A methionine sits in a short loop of the target, a tetratricopeptide repeat protein from Pseudomonadota, offering a hydrophobic foothold among acidic side chains. The binder facing it is an antibody Fv. All structures and outcomes here are computed rather than measured, so each statement about binding is a prediction from a modelled interface.

Target sequence: MPTENVIQKSAALRGKGKFDDAIELIERSIHNIDPDTKVIAWLEAFRAAKEKGDQALTRKYAELVASEEPDMPSVQDYL

Starting design: VH: QVQLVQSGAEVKKPGASVKVSCKASGYSFNNRPLHWVRQAPGQGLEWIGKIFIIEDSVHFNQKFEDRATLTVDRSTSTVYMELSSLRSEDTAVYYCAKGKRREEDYWGQGTTVTVSS VL: DIQMTQSPSSLSASVGDRVTITCRTSGNVKRRLAWYQQKPGKAPKLLIYNIDDLADAVPSRFSGSGSGTDYTLTISSLQPEDFATYYCQHQNSGTSTFGGGTKVEIK

Backbone model:
């Protein structure tokens, strides 16, 4: 599955409220995602965790985003 | 191949504005920030600011915060840097550069902006 | 913001010399310190990232080191193509800062 399609499908699952499915899609796909795009994939998992209301998962994915781009604005309050 | 192609040289009078473009290709444009750096004749490198394209978020060196604007046209993969209220001290070569994760380094060719009365 | 003080501002050296350039920082760079080379009329070129990691296609005579607030770029045996200006750089959350530069000239 192309990298853009995985992220778009994860966002669609999140939009349907299927947060665990959105996160799982990112997790099983991450090692096939282009290195420059990994930050965007983790950002999508972060959004799903945040909208789910799961504070521990939100922090986990905020840290993964920050490992790729330390000053990504949207995750700063969750580190 | 990653490419950053900048607009051509500009000559401006004090008090005017300049808008420099940086067209990106060869990578996922939205996924990395794009930086602007300038260099006055005979001087060192000066960081102006960056744009996180995915989040529409800009960060500036405090020196430029009141005069600089970064915008993006995603349909053409182009970032614009606008600097207003130009002074002779703004005479410089202006570079865009792709934000890098690791060992990669990509810069535009530079745009000379000359401010003279 | 972290301030970057480079020294010396310039130096003269001969081919084959060991050259050392220093960068002193005002705070913790959290390993996000890089070194750039720039030749006249050209964009800067990355040499070293994360204090001591060599960028792609950079000759092994270039090395970086340092800890705390003191960082060093070393050229073990200066070559004719190494006459250039060198900059240290730090990228933190939200901002980036360059050192003032060190011009390496042929003696």
């Amino acid at each position: 599955m192309p990298t853009e399609n995985v992220i778009q499908k994860s966002a669609a699952l999140r939009g349907k409220g299927k947060f665990d499915d959105a996160i799982e899609l990112i997790e099983r796909s991450i090692h096939n995602i282009d290195p420059d795009t990994k930050v965007i994939a983790w950002l999508e998992a972060f959004r799903a965790a945040k909208e789910k209301g799961d504070q521990a998962l939100t922090r986990k994915y905020a840290e993964l985003v920050a490992s790729e781009e330390p000053d990504m604005p949207s995750v700063q309050d969750y580190l | 191949q990653v490419q950053l192609v900048q607009s051509g040289a500009e000559v401006k009078k004090p008090g005017a504005s300049v808008k420099v473009s940086c067209k990106a290709s060869g990578y996922s444009f939205n996924n990395r920030p794009l930086h602007w750096v300038r260099q006055a004749p005979g001087q060192g490198l000066e960081w102006i600011g960056k744009i996180f394209i995915i989040e529409d978020s800009v960060h500036f060196n405090q020196k430029f915060e009141d005069r600089a604007t970064l915008t993006v046209d995603r349909s053409t993969s182009t970032v614009y840097m606008e600097l207003s209220s130009l002074r002779s001290e703004d005479t410089a070569v202006y570079y865009c550069a792709k934000g890098k994760r690791r060992e990669e380094d990509y810069w535009g060719q530079g745009t000379t902006v000359t401010v003279s009365s | 913001d972290i301030q970057m003080t480079q020294s010396p501002s310039s130096l003269s050296a001969s081919v084959g010399d060991r050259v050392t350039i220093t960068c002193r920082t005002s705070g913790n760079v959290k390993r996000r310190l890089a070194w750039y080379q720039q030749k006249p009329g050209k964009a800067p070129k990355l040499l070293i990232y994360n204090i001591d990691d060599l960028a792609d296609a950079v000759p092994s005579r270039f090395s970086g080191s340092g800890s705390g607030t003191d960082y060093t770029l070393t050229i073990s045996s200066l070559q004719p193509e190494d006459f250039a200006t060198y900059y240290c750089q730090h990228q933190n959350s939200g901002t980036s800062t360059f050192g003032g530069g060190t011009k390496v000239e042929i003696k």

Numbering runs sequentially along each chain, not by an antibody scheme. The target loop spans Glu69, Pro70, Asp71 and Met72, flanked by helices bearing Glu68 on one side and Pro73 and Ser74 on the other. Another helix contributes Asp36, Thr37 and Ile40. Each step modifies the incumbent, the best design so far, and is judged against it.

## Step 1: heavy-chain F52N

With heavy-chain F52N, predicted binding stays about where it was. In CDR-H2, Phe52 lies against target Glu69, Asp71, Met72 and Pro73. Asparagine trades that packing for a hydrogen bond to the Asp71 backbone, while heavy-chain Lys50 gains a salt bridge to target Glu69. The new polar contacts may offset the missing ring. The starting design remains the incumbent.

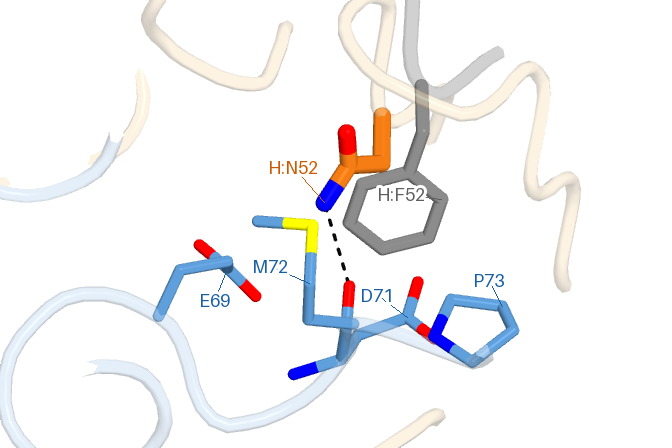
Heavy-chain F52N beside target Glu69, Asp71, Met72 and Pro73, with the old side chain gray, the new one orange and target residues blue. Here and below, any dashes link polar atoms that lie close in one sampled model; the text counts only contacts that most of the models share.

## Step 2: heavy-chain R32D

The heavy-chain R32D variant is predicted to bind less tightly than the incumbent. Arg32, in CDR-H1, touches target Asp36 and forms a salt bridge with Glu69. The variant has no reliable pose, but a carboxylate placed between these acids would plausibly be repelled. Arginine stays.

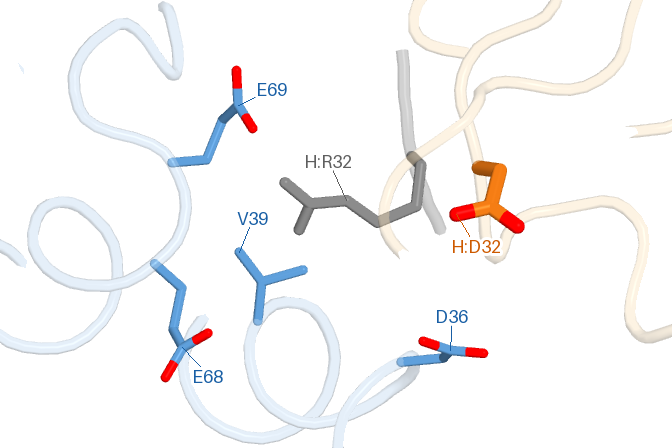
Heavy-chain R32D with target Asp36, Val39, Glu68 and Glu69.

## Step 3: heavy-chain R32K/P33L

With heavy-chain R32K/P33L, affinity is expected to fall sharply. Lysine keeps the charge of Arg32 with a shorter reach, and leucine replaces the rigid proline resting on target Glu69. Either could disturb the fit of CDR-H1, but the modelled complex is too uncertain to show how. Neither is kept.

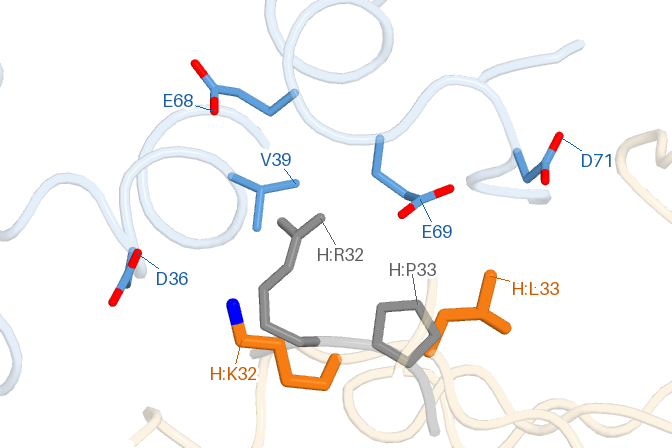
Heavy-chain R32K/P33L near target Asp36, Glu68, Glu69 and Asp71.

## Step 4: heavy-chain K50H/E55M

The binder bearing heavy-chain K50H/E55M is predicted to stick far worse than the incumbent. In CDR-H2, Lys50 forms a salt bridge with target Asp71, while Glu55 lies against target Met72 and hydrogen-bonds to the backbone and side chain of Ser74. Mostly neutral histidine and nonpolar methionine are poor replacements for that chemistry. No dependable pose emerges, and the pair is dropped with their separate effects unknown.

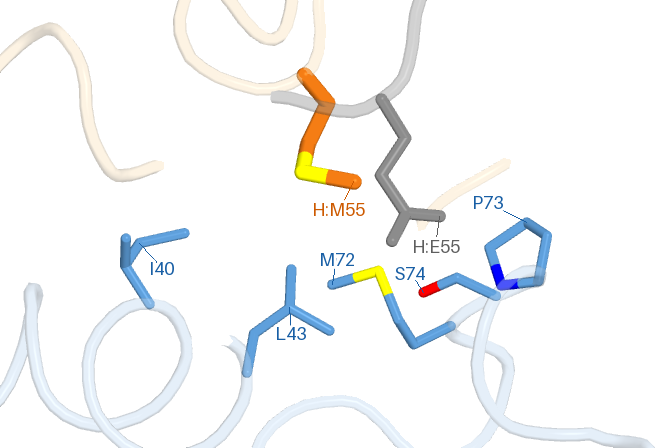
Heavy-chain E55M among target Ile40, Leu43, Met72, Pro73 and Ser74.

## Step 5: light-chain S93N/G94S

Carrying light-chain S93N/G94S, the modelled complex appears about as stable as the incumbent. In CDR-L3, Ser93 touches target Asp71 and the Gly94 backbone hydrogen-bonds to it. Afterwards, Asn93 supplies the backbone bond and also reaches target Gln76, while Ser94 makes no lasting contact. The bond seems simply to move along the loop, and the incumbent stands.

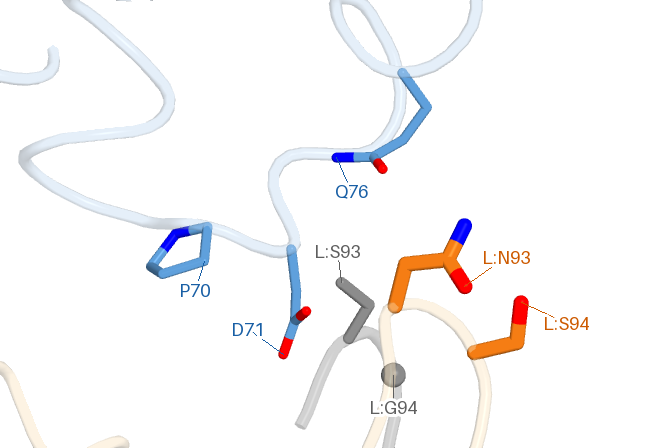
Light-chain S93N/G94S beside target Pro70, Asp71 and Gln76.

## Step 6: heavy-chain S57I

Predicted binding holds roughly steady with heavy-chain S57I. Serine and isoleucine both rest against target Pro73 from this CDR-H2 position, so the larger hydrophobic side chain apparently finds little more to bury. Serine is retained.

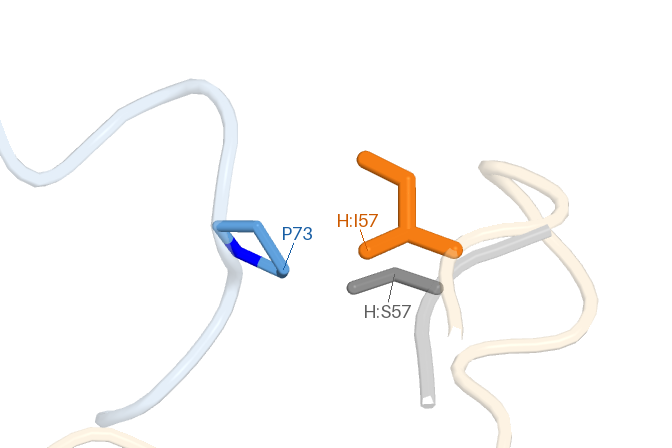
Heavy-chain S57I next to target Pro73.

## Step 7: heavy-chain P33A

The heavy-chain P33A variant is computed to bind less tightly than the incumbent. Alanine lacks both the ring that meets target Glu69 and proline's restraint on the backbone. Either loss could matter, though the variant cannot be placed well enough to tell. Proline stays, and its removal may also have contributed in step 3.

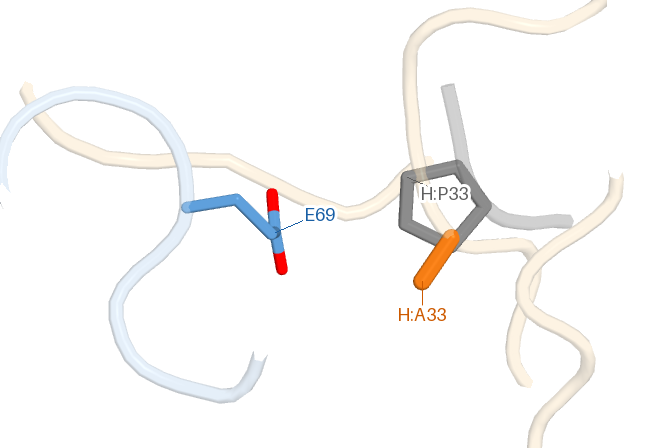
Heavy-chain P33A next to target Glu69.

## Step 8: heavy-chain R32H/F52M

Given heavy-chain R32H/F52M, affinity is expected to decrease greatly. The pair removes the arginine paired with target Glu69 and the aromatic ring covering the same target loop. Weakening both holds at once may be too much, but there is no trustworthy pose, and neither substitution can be blamed alone. The incumbent is unchanged.

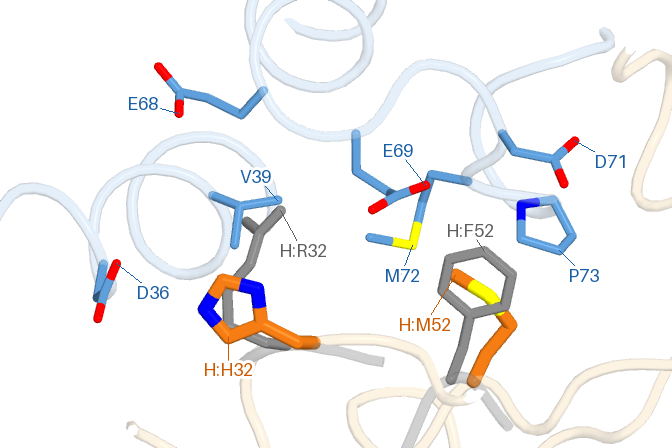
Heavy-chain R32H/F52M with target Asp36, Glu69, Asp71, Met72 and Pro73.

## Step 9: heavy-chain E55A

The binder bearing heavy-chain E55A is predicted to hold the target far more weakly than the incumbent. Alanine cannot reproduce the glutamate's hydrogen bonds to target Ser74. That serine lies near the start of a helix, where exposed backbone NH groups generally welcome a carboxylate. Although the variant's pose is uncertain, the result suggests that Glu55 is an anchor, and it stays.

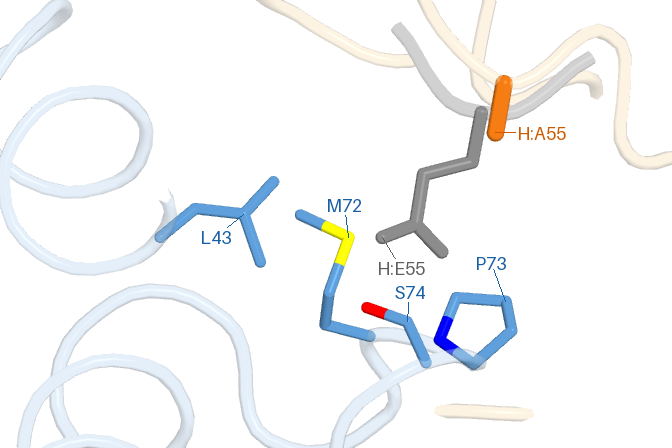
Heavy-chain E55A laid onto the earlier design's pose, with target Leu43, Met72, Pro73 and Ser74.

## Step 10: heavy-chain F52Q/light-chain G94I

Carrying heavy-chain F52Q/light-chain G94I, the complex is predicted to be less stable than the incumbent. Glutamine removes the ring from the target loop, and isoleucine adds bulk where glycine's backbone bonds to target Asp71. Since heavy-chain position 52 tolerates asparagine, crowding by the isoleucine is a reasonable suspicion, but no firm pose or single substitution confirms it. Both are discarded.

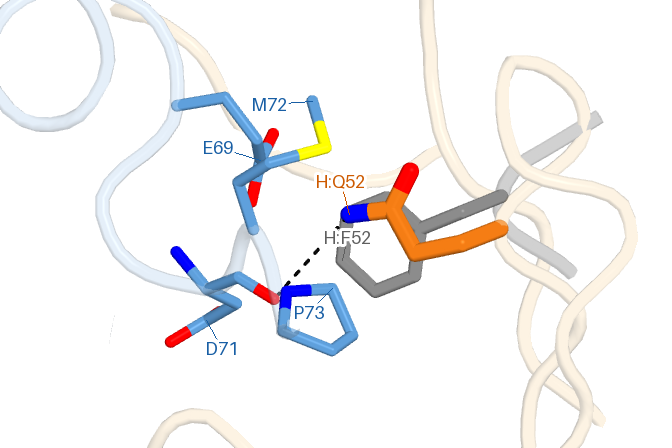
Heavy-chain F52Q beside target Glu69, Asp71, Met72 and Pro73.

## Step 11: heavy-chain R101K

With heavy-chain R101K, computed binding hardly moves. Arg101, in CDR-H3, lies against target Glu68 and forms a salt bridge with it. Lysine preserves both interactions and adds a hydrogen bond to the target Ser67 backbone. Either positive side chain seems to serve, and arginine remains.

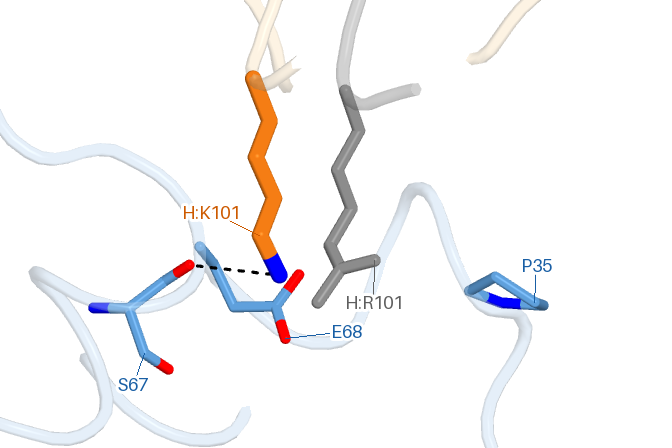
Heavy-chain R101K with target Pro35, Ser67 and Glu68.

## Step 12: heavy-chain E55F

The heavy-chain E55F variant is predicted to bind far less tightly than the incumbent and is set aside. It yields no reliable pose, but phenylalanine cannot replace the hydrogen bonds to target Ser74. With small and large nonpolar replacements both faring badly, the requirement is probably glutamate's polar tip rather than its bulk.

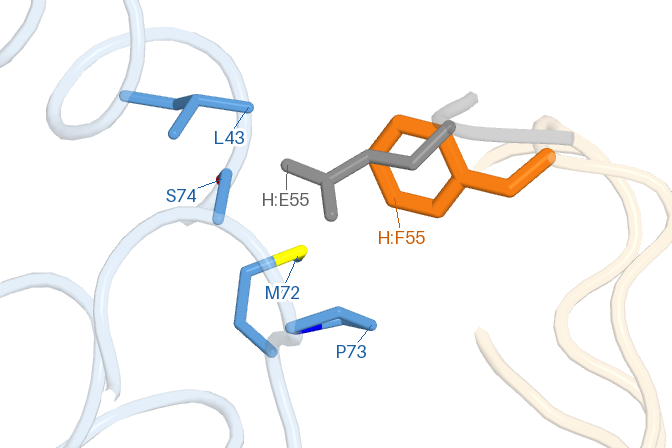
Heavy-chain E55F near target Leu43, Met72, Pro73 and Ser74.

## Step 13: heavy-chain F52L/light-chain N92D

With heavy-chain F52L/light-chain N92D, affinity is expected to stay about the same. Leucine still meets target Glu69 and Asp71 but loses Met72 and Pro73. The salt bridge to Glu69 passes from heavy-chain Arg32 to heavy-chain Lys50, and light-chain position 92 only grazes target Asp71 before and after. Neighbours again seem to adjust to the missing ring. Neither substitution is adopted.

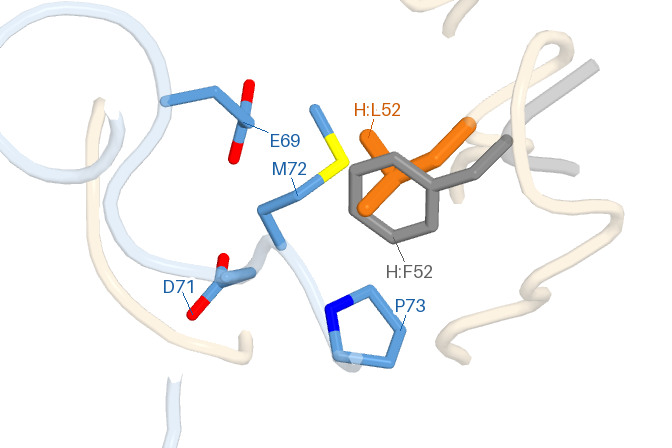
Heavy-chain F52L with target Glu69, Asp71, Met72 and Pro73.

## Step 14: light-chain R32L

The binder bearing light-chain R32L is predicted to stick about as well as the incumbent. This CDR-L1 arginine leans on target Pro70, and leucine does likewise, suggesting that this contact needs no charge. The incumbent keeps its arginine.

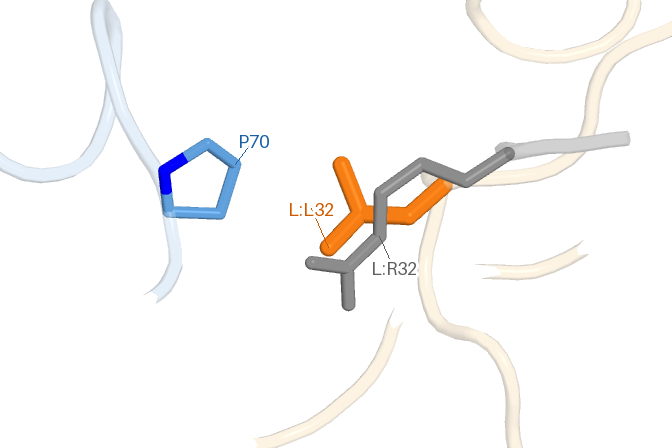
Light-chain R32L next to target Pro70.

## Step 15: heavy-chain N31S

Carrying heavy-chain N31S, the modelled complex appears far more stable than the incumbent. Asn31, in CDR-H1, hydrogen-bonds to target Thr37 and touches Thr37 and Ile40. Serine instead bonds to the target Asp36 backbone, and light-chain Ser93 gains a backbone hydrogen bond to target Asp71. The shorter side chain may let the antibody seat more comfortably against the helix. This variant becomes the incumbent.

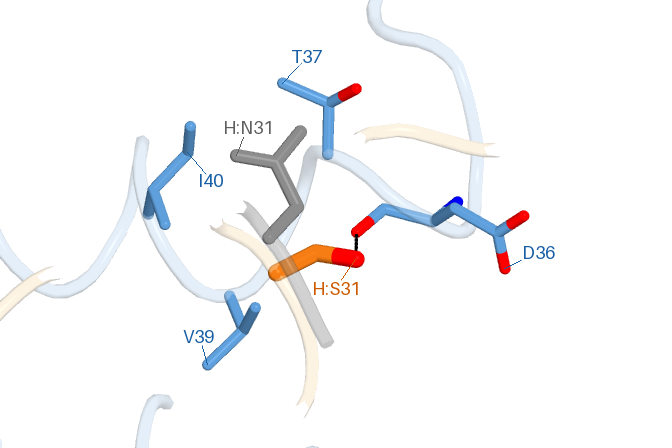
Heavy-chain N31S beside target Asp36, Thr37, Val39 and Ile40.

## Step 16: heavy-chain R32H/R102T

Predicted binding goes up with heavy-chain R32H/R102T. In the incumbent, heavy-chain Arg32 bonds to the target Glu68 backbone and pairs with Glu69. Histidine instead rests against target Asp36 and hydrogen-bonds to it. The heavy-chain Ser28 backbone also bonds to Asp36, and heavy-chain Arg101 reaches target Ser67 and Pro70. A like-charge approach between heavy-chain Glu104 and target Asp36 disappears, as does the salt bridge from heavy-chain Lys50 to target Asp71.

Position 102, in CDR-H3, has no persistent target contact with either side chain, but it could act indirectly, so the credit belongs to the pair. Both are carried forward. The contrast with step 8 suggests that the value of R32H depends on the residues accompanying it.

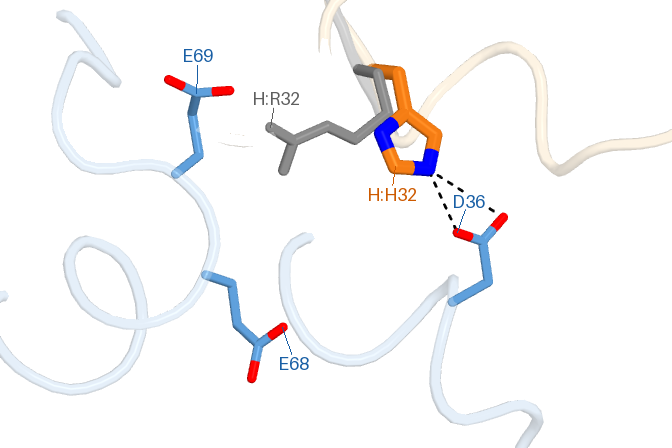
Heavy-chain R32H with target Asp36, Glu68 and Glu69.

## Step 17: light-chain S93P

The light-chain S93P variant is predicted to bind more tightly than the incumbent. Proline keeps serine's packing against target Asp71 but, having no backbone NH, gives up the hydrogen bond. The contacts alone do not explain the gain, though proline may stiffen CDR-L3 in a useful shape. It joins the incumbent.

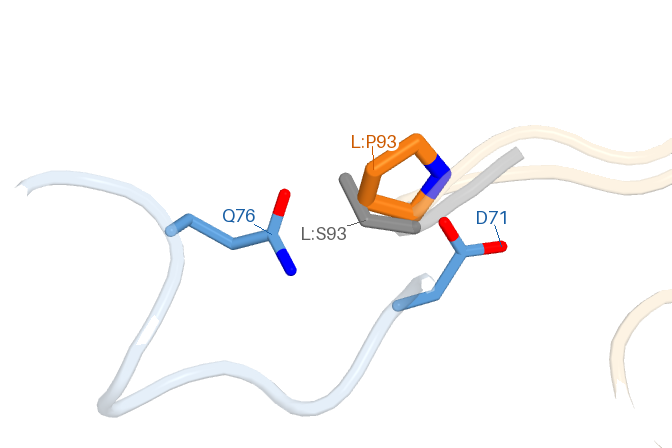
Light-chain S93P beside target Asp71 and Gln76.

## Step 18: light-chain I51A

With light-chain I51A, affinity is expected to drop steeply. Neither isoleucine nor alanine at this CDR-L2 position makes sustained contact with the target, so the interface offers no explanation. Isoleucine may support the neighbouring loops, and it is retained.

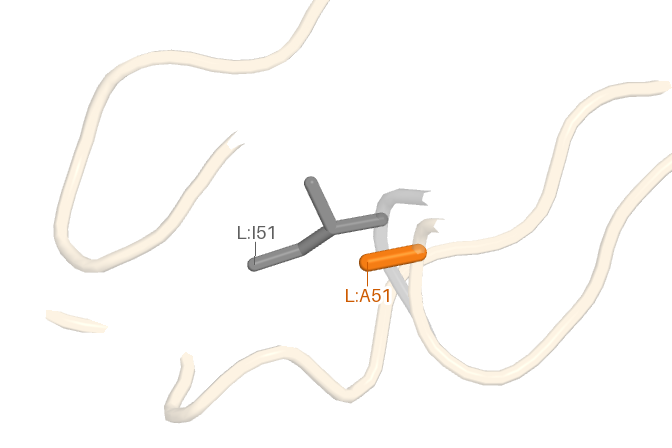
Light-chain I51A, with no target residue close enough to be drawn.

## The resulting design

The best design is the incumbent from step 17, combining heavy-chain N31S/R32H/R102T with light-chain S93P. It is predicted to bind far better than the starting design, and its interface is modelled with confidence.

Final design: VH: QVQLVQSGAEVKKPGASVKVSCKASGYSFNSHPLHWVRQAPGQGLEWIGKIFIIEDSVHFNQKFEDRATLTVDRSTSTVYMELSSLRSEDTAVYYCAKGKRTEEDYWGQGTTVTVSS VL: DIQMTQSPSSLSASVGDRVTITCRTSGNVKRRLAWYQQKPGKAPKLLIYNIDDLADAVPSRFSGSGSGTDYTLTISSLQPEDFATYYCQHQNPGTSTFGGGTKVEIK

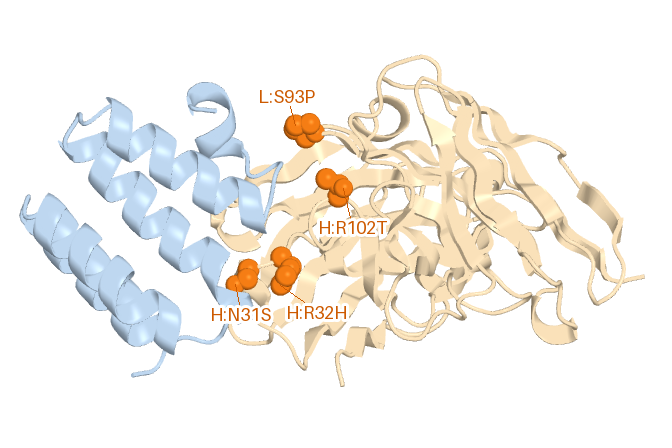
The whole final complex, with the target pale blue, the binder pale orange and side chains that differ from the start as orange spheres.

## What this target wants

The predictions favor well-placed hydrogen bonds on both sides of the site. At target Ser74, they favor glutamate at heavy-chain position 55. At target Asp36, they favor a small polar serine at heavy-chain position 31 and, alongside that serine and heavy-chain Thr102, histidine at position 32. Acidic as the surface is, predicted binding can improve even as salt bridges are lost.

For packing, the predictions favor proline at heavy-chain position 33 against target Glu69 and at light-chain position 93 against target Asp71. Heavy-chain Phe52 covers the target loop, though smaller residues can be tolerated there. Heavy-chain Ile54, never varied, meets the target's hydrophobic Ile40, Leu43 and Met72. Heavy-chain positions 57 and 101 and light-chain position 32 allow some latitude in the starting design, but light-chain Arg32 forms a salt bridge with target Asp71 in the final one and may now be harder to replace.

The predictions argue against nonpolar residues at heavy-chain position 55, an acid at heavy-chain position 32 and the loss of heavy-chain Pro33. They also argue against trimming light-chain Ile51 to alanine, even though it makes no lasting contact with the target.